# Reading an antibody interface on ParE

The antibody Fv described here covered a helix and the loop that follows it on plasmid stabilization system protein ParE from Hyphomicrobiales. This surface combined several acidic side chains with an arginine and a tyrosine, and it was flanked by a hydrophobic patch and the protein's N-terminal strand.

ParE sequence: MVQVTVAATADADTASILSDLETKAGKATAARYNSLFESVYDRLADYPDSGPLRQALGPNIRIGIVPPYIIIYRHVAADDTVTILRIVHGRREIASRLLGDRS

Starting Fv: VH: QVQLVQSGAEVKKPGSSVKVSCKASGGSSDTYVVSWVRQAPGQGLEYLGWIYPGNDQTKYNEKFKGRVTITADKSTSTAYMELSSLRSEDTAVYYCARENLDDFYSGRFEYWGQGTMVTVSS VL: DVVMTQSPLSLPVTLGQPASISCRSSQSLLSSRGINRLYWFQQRPGQSPRRLIYKASNRDSGVPDRFSGSGSGTDFTLKISRVEAEDVGVYYCMQGFQNPLTFGQGTKLEIK

Here is the predicted structure of the unmutated complex.
């Protein structure tokens, strides 16, 4: 079974996103989005390669989408692991520096 | 809204192969998984495997390893299941089922085809 | 393989009365993300299976609210608060936790 882990950077992104959603749209909306993110992570354990590759961001980098957000993750088949690296708003410019050497 | 239409019933001899098709209609998503399940007469449900047509990744029930091949043709929205070296115990209704990966609240086997009866005469 | 055990296998019910079907798994179906990977299906006579409940307790669109799913880990229950004639059929639980995906034996619900 594929292990799905959330990097500290993605945890920080999530906290920021949910805080902003709570302020602008309320607690129920923030809770709904948290549930959506967790559902994507759970699904990636079954279908780790379902997200399209984004080679410009680095080797083995893929994305999942929870509009308007993009989940950036890495799947390394040899390790049988999925690491959630970042969660960004879809209008944000995404560059390889965003991903660094974090896991 | 998605309709899964399967190929027609087949009668096969032991040792031969069968290939069942499953075509999606009424929908248009390219981000889905097609799974195959069978049901012997008067019996329960048995999982065979799945394919993700986006990259042709497959996973199989080890019980059928070497006998089952699942493929897909994205241009026609059609998935196929081929079972080789048929035996009488392979007589069953074969179903395709679909999961749309764009739907975060959906899960496995959301939509089912009508079933394809495969009879293996001994 | 994860073994799914349903009880009872045969369930005669009087119209309007409640029905309850148990499903047990040989190991926990709770994912590392806190989701119970348990599904319920209904198969009416002569028809394909239809999903009723996904992820243990979530009712599919178009499924009457008299159907409910509950449980966690290894023990799950499907309840029908008041059985109707159209509920006749076989009910299957399925685990979505580990390959191969496996089903319970089925529970045949009949009207007395």
């Amino acid at each position: 079974m594929v292990q799905v882990t959330v990097a500290a950077t993605a945890d920080a992104d999530t906290a920021s996103i949910l805080s902003d959603l709570e302020t602008k749209a309320g607690k129920a909306t923030a809770a709904r989005y948290n549930s959506l993110f967790e559902s994507v992570y759970d699904r990636l354990a079954d279908y780790p390669d379902s997200g399209p590759l984004r080679q410009a961001l680095g080797p083995n980098i893929r994305i999942g989408i929870v509009p308007p957000y993009i989940i950036i993750y890495r799947h390394v088949a040899a390790d049988d692991t999925v690491t959630i690296l970042r969660i960004v708003h879809g209008r944000r410019e995404i560059a390889s520096r965003l991903l660094g050497d974090r896991s | 809204q998605v309709q899964l239409v399967q190929s027609g019933a087949e009668v096969k001899k032991p040792g031969s192969s069968v290939k069942v098709s499953c075509k999606a209609s009424g929908g248009s998503s390219d981000t889905y998984v097609v799974s195959w399940v069978r049901q012997a007469p008067g019996q329960g449900l048995e999982y065979l495997g799945w394919i993700y047509p986006g990259n042709d990744q497959t996973k199989y029930n080890e019980k059928f390893k070497g006998r089952v091949t699942i493929t897909a043709d994205k241009s026609t929205s059609t998935a196929y299941m081929e079972l080789s070296s048929l035996r009488s115990e392979d007589t069953a209704v074969y179903y395709c089922a679909r999961e749309n990966l764009d739907d975060f609240y959906s899960g496995r086997f959301e939509y089912w085809g009508q079933g394809t009866m495969v009879t293996v005469s001994s | 393989d994860v073994v799914m055990t349903q009880s009872p296998l045969s369930l005669p019910v009087t119209l309007g009365q409640p029905a309850s079907i148990s499903c047990r798994s040989s190991q926990s179906l709770l994912s590392s993300r806190g989701i119970n990977r348990l599904y319920w299906f209904q198969q009416r006579p002569g028809q394909s299976p239809r999903r009723l409940i996904y992820k243990a307790s979530n009712r599919d669109s178009g499924v009457p609210d008299r159907f409910s799913g509950s449980g966690s880990g290894t023990d799950f229950t499907l309840k029908i608060s008041r059985v109707e004639a159209e509920d006749v059929g076989v009910y299957y639980c399925m685990q979505g936790f580990q390959n191969p995906l496996t089903f319970g034996q089925g529970t045949k619900l009949e009207i007395k």

Nothing was measured: the structures were computed, and every binding outcome was inferred from them. Antibody residues carry HC for the heavy chain or LC for the light chain, and residues without a prefix belong to ParE. Numbering is sequential along each chain and follows no antibody scheme. Each variant was built on, and compared with, the best design so far, called the baseline.

## The heavy chain around R43 and Y47

HC W50K, in CDR-H2, was predicted to leave binding about the same. The tryptophan had rested against Y47, whereas the lysine hydrogen-bonded to it. Elsewhere, HC F104 lost contact with V40 and I65, and LC F97 with M1. The new polar contact may have offset the lost packing, and the starting design remained the baseline.

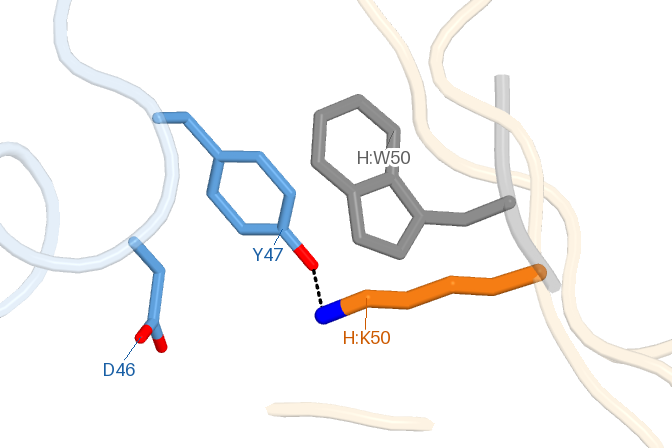
HC W50K beside D46 and Y47, with the old side chain in gray, the new one in orange and ParE residues in blue. These views use one predicted model apiece and draw its polar contacts as dashes; the description keeps to bonds found in a majority of the models.

HC E99Y, in CDR-H3, was predicted to bind far worse. The glutamate had formed a salt bridge with R43 while touching and hydrogen-bonding to Y47. The variant could not be placed reliably on ParE, so its contacts are unknown, but a bulky neutral ring probably made a poor replacement for a carboxylate next to an arginine.

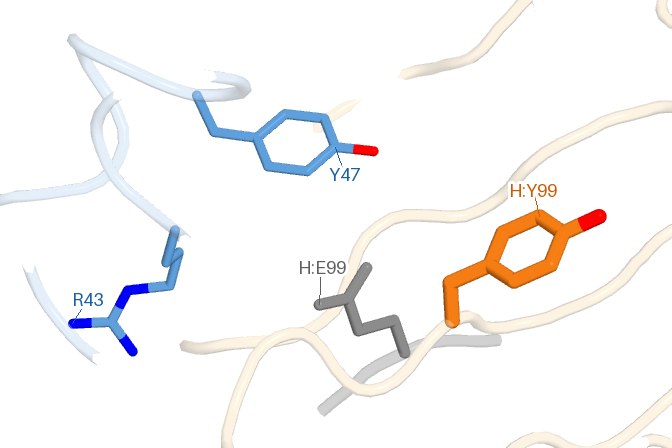
HC E99Y with ParE residues R43 and Y47.

Combining HC V33I, HC E99Y, HC F104L and HC R108L was also expected to hurt greatly. In the baseline, HC V33 touched Y47, HC F104 lay on the hydrophobic patch of L36, V40, I65, V66 and P67, and HC R108 paired with D46 and hydrogen-bonded to Y47. No dependable complex emerged. Because HC E99Y had been so damaging alone, the result said little about its companions.

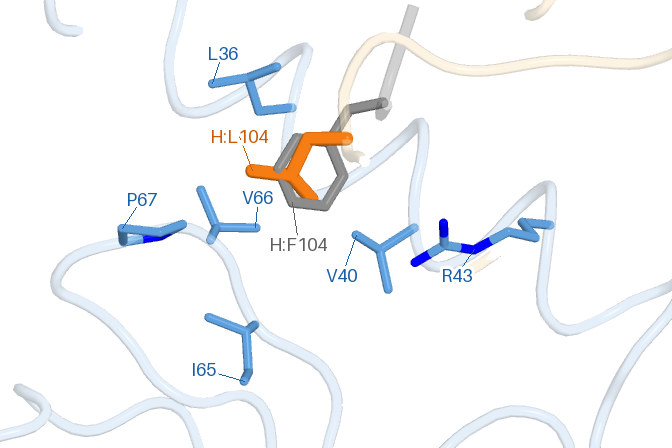
HC F104L among L36, V40, R43, I65, V66 and P67.

A variant carrying HC L101Q, HC F104N, HC S106Q and LC G96K was predicted to bind much worse. HC L101 had leaned on R43 and Y47, the backbones of HC L101 and HC S106 had hydrogen-bonded to R43, and LC G96 had grazed D46. Making nonpolar residues polar while enlarging small ones could have cost packing and caused crowding, though the modelled arrangement was too uncertain to tell.

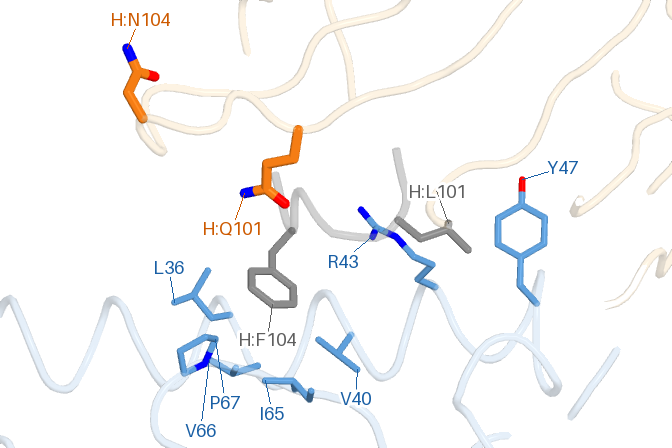
HC F104N and HC L101Q laid onto the baseline's pose, near L36, V40, R43, Y47 and V66.

## CDR-L1, the acidic helix face and the N-terminal strand

LC R37Y was expected to hurt binding severely. This CDR-L1 arginine had made salt bridges with D42 and D46 and a hydrogen bond to the D42 backbone. With tyrosine, the Fv found no convincing position on ParE. Acids four residues apart share one face of a helix, where an arginine can reach both, so losing that positive charge was the likely cause.

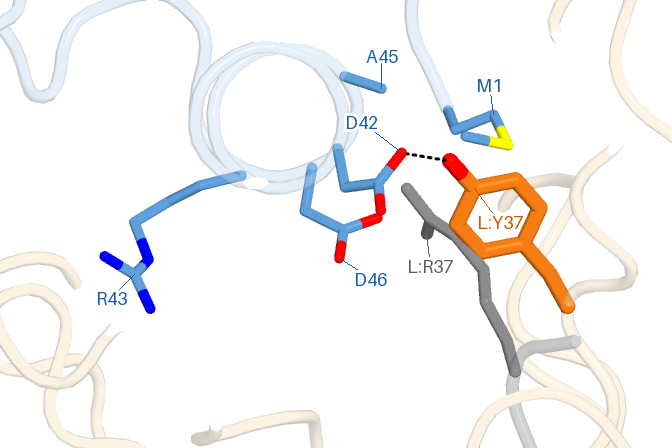
LC R37Y with M1, D42, R43, A45 and D46.

Together, HC Q57E, HC L101Y, HC Y105F and LC I35V were predicted to bind far worse. Originally HC Q57 brushed D49, HC L101 met R43 and Y47, HC Y105 touched L36, and LC I35 sat against D42. Repulsion from D49 or crowding near R43 was plausible, but no trustworthy structure was obtained and no substitution was isolated. The starting design was still the baseline.

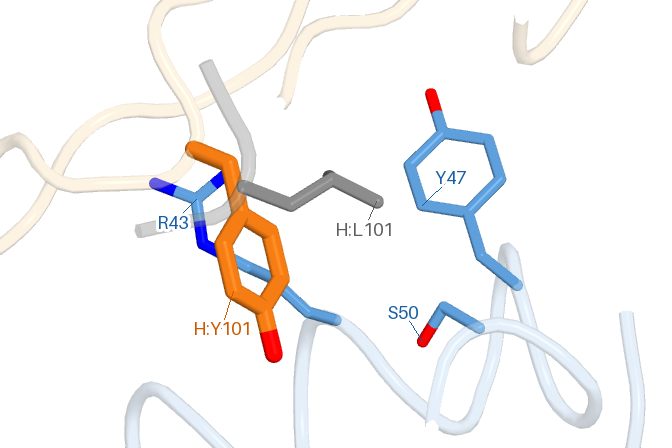
HC L101Y near R43, Y47 and S50.

LC S32N was predicted to bind far better and became the baseline. Serine had scarcely reached V4, while the longer asparagine hydrogen-bonded to its backbone. An amide suits the exposed backbone of a strand, and this one may have anchored CDR-L1. The wider interface also shifted: LC K55 gained a salt bridge with D42, LC S31 lost its hydrogen bond to that residue, and HC F104 and HC Y105 left I65 and L36, respectively.

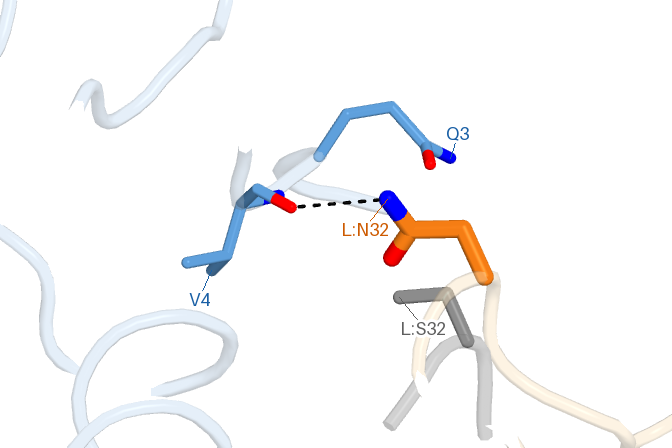
LC S32N alongside Q3 and V4.

## The heavy-chain loops and the hydrophobic patch

HC T31L, in CDR-H1, was expected to make little difference and was not kept. Neither threonine nor leucine held a lasting contact with ParE, so the added hydrophobic surface presumably had nothing to cover.

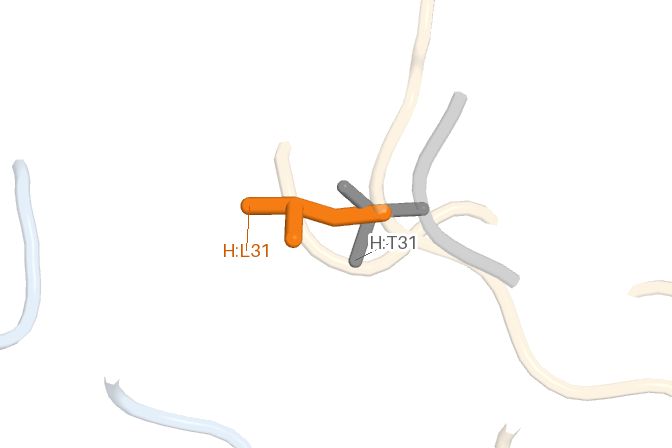
HC T31L, with no ParE residue close enough to be drawn.

With HC Y105W, predicted binding was again essentially unchanged. The tyrosine had no stable partner in this baseline, and the larger tryptophan reached L36. That extra contact apparently added too little to matter, and tyrosine stayed.

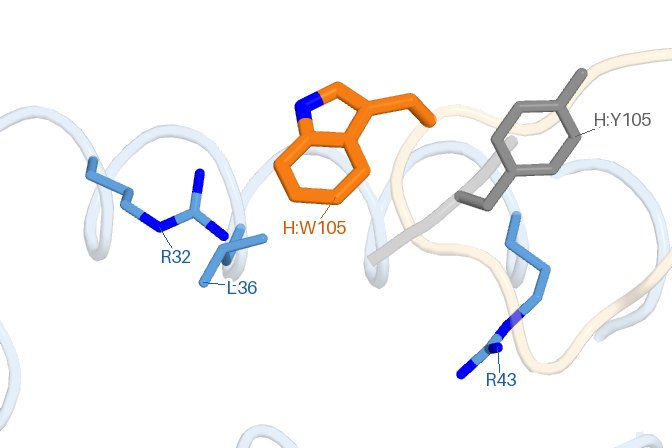
HC Y105W with ParE residues R32, L36 and R43.

The set of HC D103Y, HC F104Y, HC G107L and LC R37Y was predicted to bind far worse. HC Y103 reached P67 where aspartate had made no lasting contact, HC Y104 let go of L36, and HC position 107 stayed unengaged. LC Y37 touched M1 and hydrogen-bonded to D42, but the arginine's salt bridges were gone, and LC I35 left D42.

New contacts from LC R33 and LC K55 to D42, and a backbone hydrogen bond between LC F97 and M1, evidently did not compensate. Given its earlier effect alone, LC R37Y was the leading suspect.

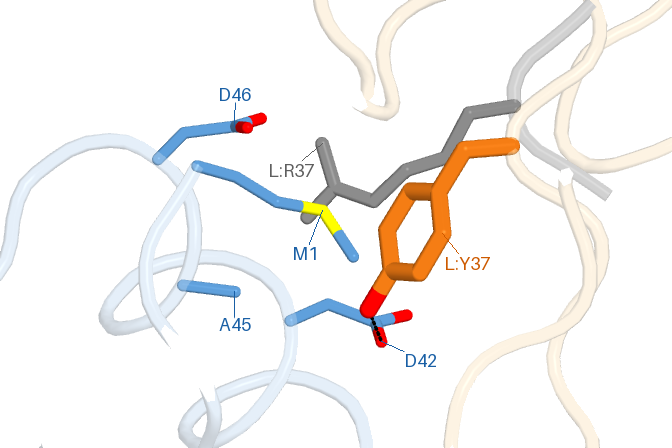
LC R37Y beside M1, D42, A45 and D46.

HC F104L alone was predicted to bind about as well as the baseline and was not adopted. The phenylalanine by now held steadily only to L36. Leucine touched both L36 and V66, and HC Y105 returned to L36, suggesting that the patch did not require an aromatic ring at HC position 104.

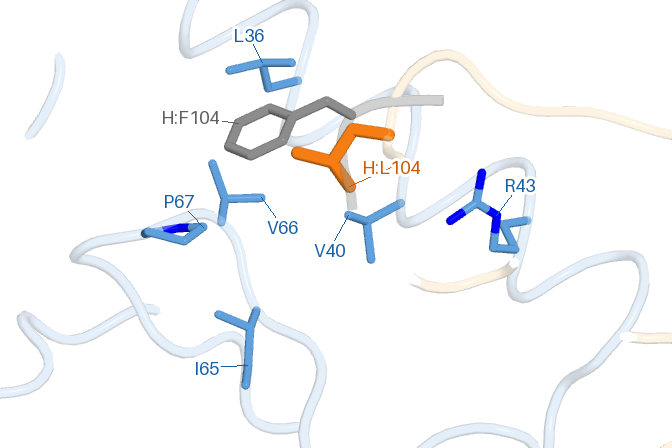
HC F104L with L36, V40, R43, I65, V66 and P67.

HC Y52H, in CDR-H2, was expected neither to help nor to hurt. Both rings lay against S50, so the smaller histidine seemed able to do the same job. The baseline kept its tyrosine.

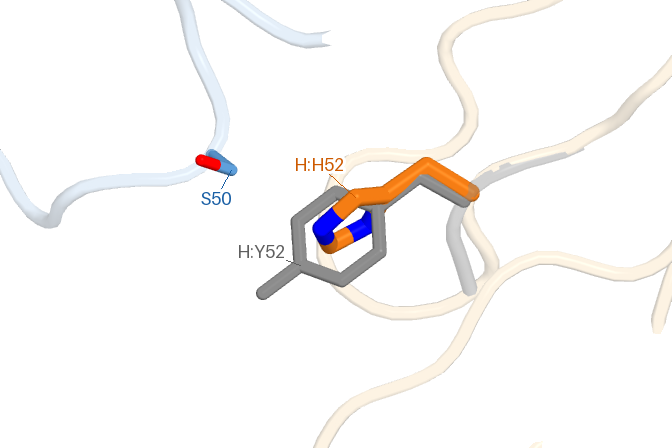
HC Y52H next to ParE residue S50.

Introducing HC L101R, HC F104I, HC R108A and LC R33K was expected to hurt greatly. The replaced residues had contacted R43 and Y47, L36, D46 and E38, respectively, and the variant's own contacts could not be established. It put a positive charge near R43 and removed one that had paired with D46. Either change could have contributed, but their effects were not separated.

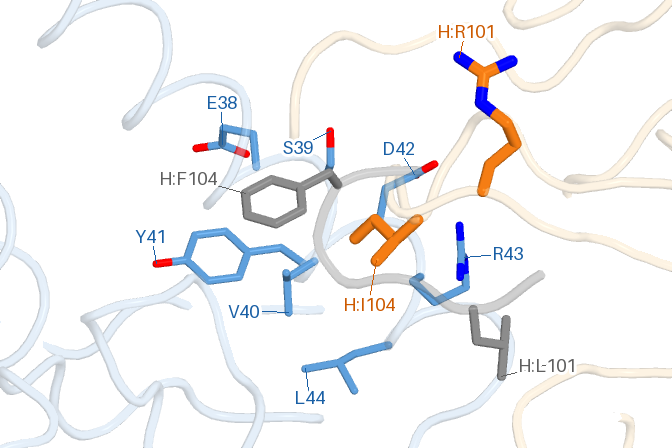
HC F104I and HC L101R laid onto the baseline's pose, beside ParE residues E38 through L44.

HC F104S was predicted to bind better and was carried forward. Serine gave up the contact with L36 and made no steady one of its own, and LC I35 came away from D42. However, the neighbouring HC Y105 now lay against D42 and R43 and hydrogen-bonded to D46. The small residue probably let CDR-H3 settle its tyrosine on the helix, a shift that leucine had not produced. A substitution can thus act through its neighbour.

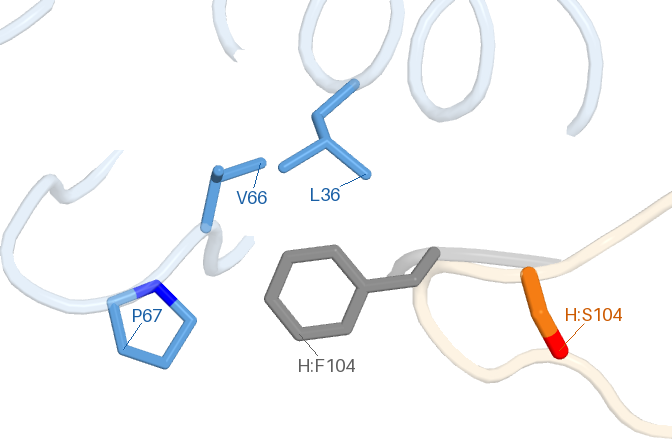
HC F104S near L36, V66 and P67.

## The loops along and around the helix

The combination of HC T31L, HC N100D, HC D103E and LC G96S was expected to help, and all four entered the baseline. HC D103 had only skimmed L36, S39 and P67, whereas glutamate, longer by a methylene, rested on L36 and V66. HC positions 31 and 100 remained without steady partners, and LC position 96 still just grazed D46. The added reach offered one explanation, but the gain could be assigned only to the group.

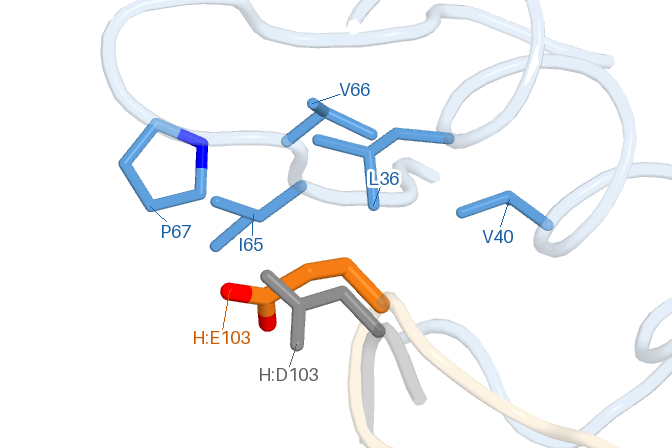
HC D103E among L36, V40, I65, V66 and P67.

A variant with HC Y52H, HC L101E, LC I35H and LC R37H was predicted to bind worse. HC H52 stayed against S50 but lacked the tyrosine's hydrogen bond to its backbone. HC E101 formed a salt bridge with R43, replacing leucine's backbone hydrogen bond and its packing against R43 and Y47. LC H37 kept M1 but lost the salt bridges to D42 and D46, and LC K55 no longer packed against D42.

There were gains too: LC H35 hydrogen-bonded to D42, which isoleucine had only brushed, HC E103 paired with ParE's R32, and HC R108 bonded to the D46 backbone. These polar contacts were apparently worth less than those surrendered.

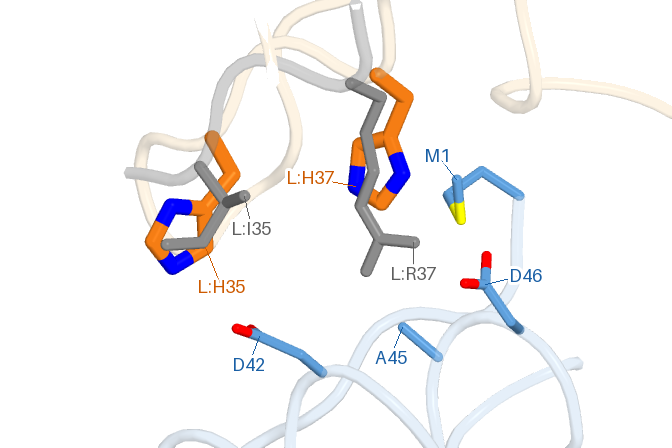
LC R37H and LC I35H with M1, D42, A45 and D46.

HC N55I, HC Q57Y, HC Y105V and LC R37E together were expected to hurt severely. The CDR-H2 amides had hydrogen-bonded to D49, HC Y105 had spread across D42, R43, D46 and Y47, and LC R37 had bridged D42 and D46. No reliable binding geometry remained. Repulsion between LC E37 and those acids would fit the other results at that position, although the heavy-chain losses may also have mattered.

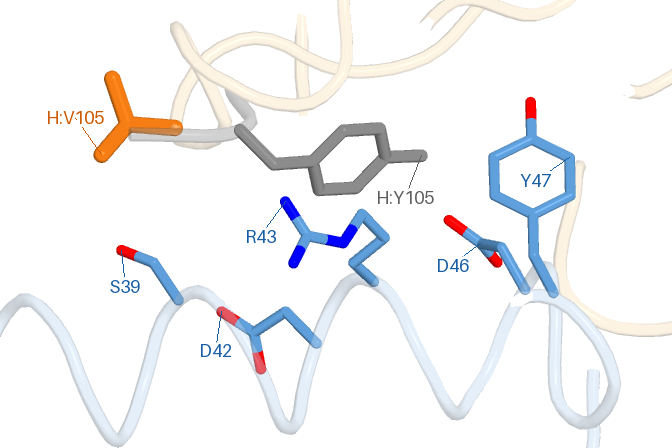
HC Y105V beside S39, D42, R43, D46 and Y47.

The Fv bearing HC L101F, HC Y105F, LC N32S and LC F97L was predicted to bind worse, leaving the baseline in place. Much of the packing survived: HC F101 met R43 and Y47, HC F105 covered the same residues as tyrosine, and LC L97 still touched M1. Hydrogen bonds, however, were lost from the HC 101 backbone to R43, from HC 105 to D46, and from LC 32 to V4, with serine barely reaching the strand. A new bond from the HC F105 backbone to S39 seemed insufficient. Reversing LC S32N probably contributed, given its earlier effect alone.

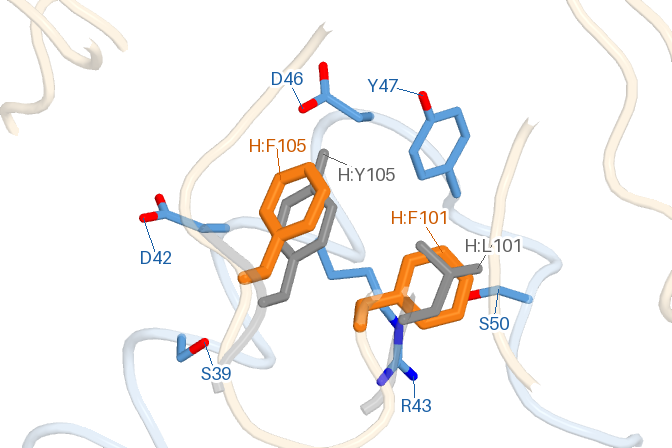
HC Y105F and HC L101F with S39, D42, R43, D46, Y47 and S50.

## The whole interface

The best design carried LC S32N, HC F104S and the group of HC T31L, HC N100D, HC D103E and LC G96S. It was predicted to bind far better than the start, and its interface was modelled with confidence.

Final Fv: VH: QVQLVQSGAEVKKPGSSVKVSCKASGGSSDLYVVSWVRQAPGQGLEYLGWIYPGNDQTKYNEKFKGRVTITADKSTSTAYMELSSLRSEDTAVYYCAREDLDESYSGRFEYWGQGTMVTVSS VL: DVVMTQSPLSLPVTLGQPASISCRSSQSLLSNRGINRLYWFQQRPGQSPRRLIYKASNRDSGVPDRFSGSGSGTDFTLKISRVEAEDVGVYYCMQSFQNPLTFGQGTKLEIK

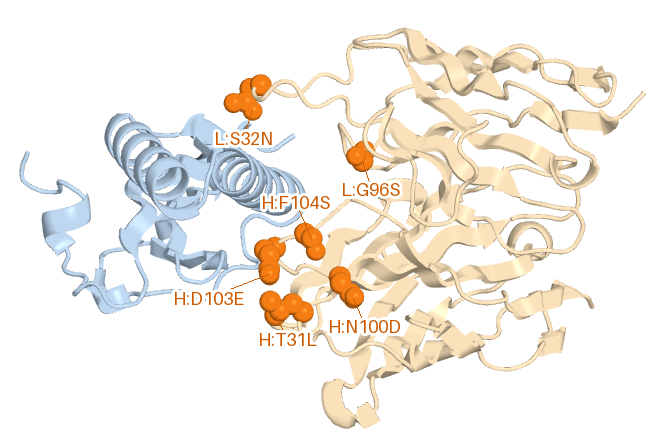
The final complex, with ParE in pale blue, the Fv in pale orange and the side chains that differ from the start as orange spheres.

The predictions favored positive charge opposite the acidic face of the ParE helix. The clearest case was arginine at LC 37, spanning D42 and D46, accompanied by LC R33 at E38, LC K55 at D42 and HC R108 at D46. They also favored asparagine at LC 32 to reach the V4 backbone, and a small serine at HC 104 beside a tyrosine at HC 105 that lay along the helix. Around R43 and Y47, the preferred designs kept glutamate at HC 99 and leucine at HC 101, although the leucine was only ever replaced in combinations. HC 31, 50 and 52 each tolerated the substitution tried alone.

The changes to avoid, by these predictions, were removing the positive charge at LC 37 and putting tyrosine at HC 99. Extra hydrophobic bulk at HC 31 or HC 105 brought no expected gain by itself. The modelled surface favored matched charges and well-placed hydrogen bonds, supported by close packing around R43 and Y47.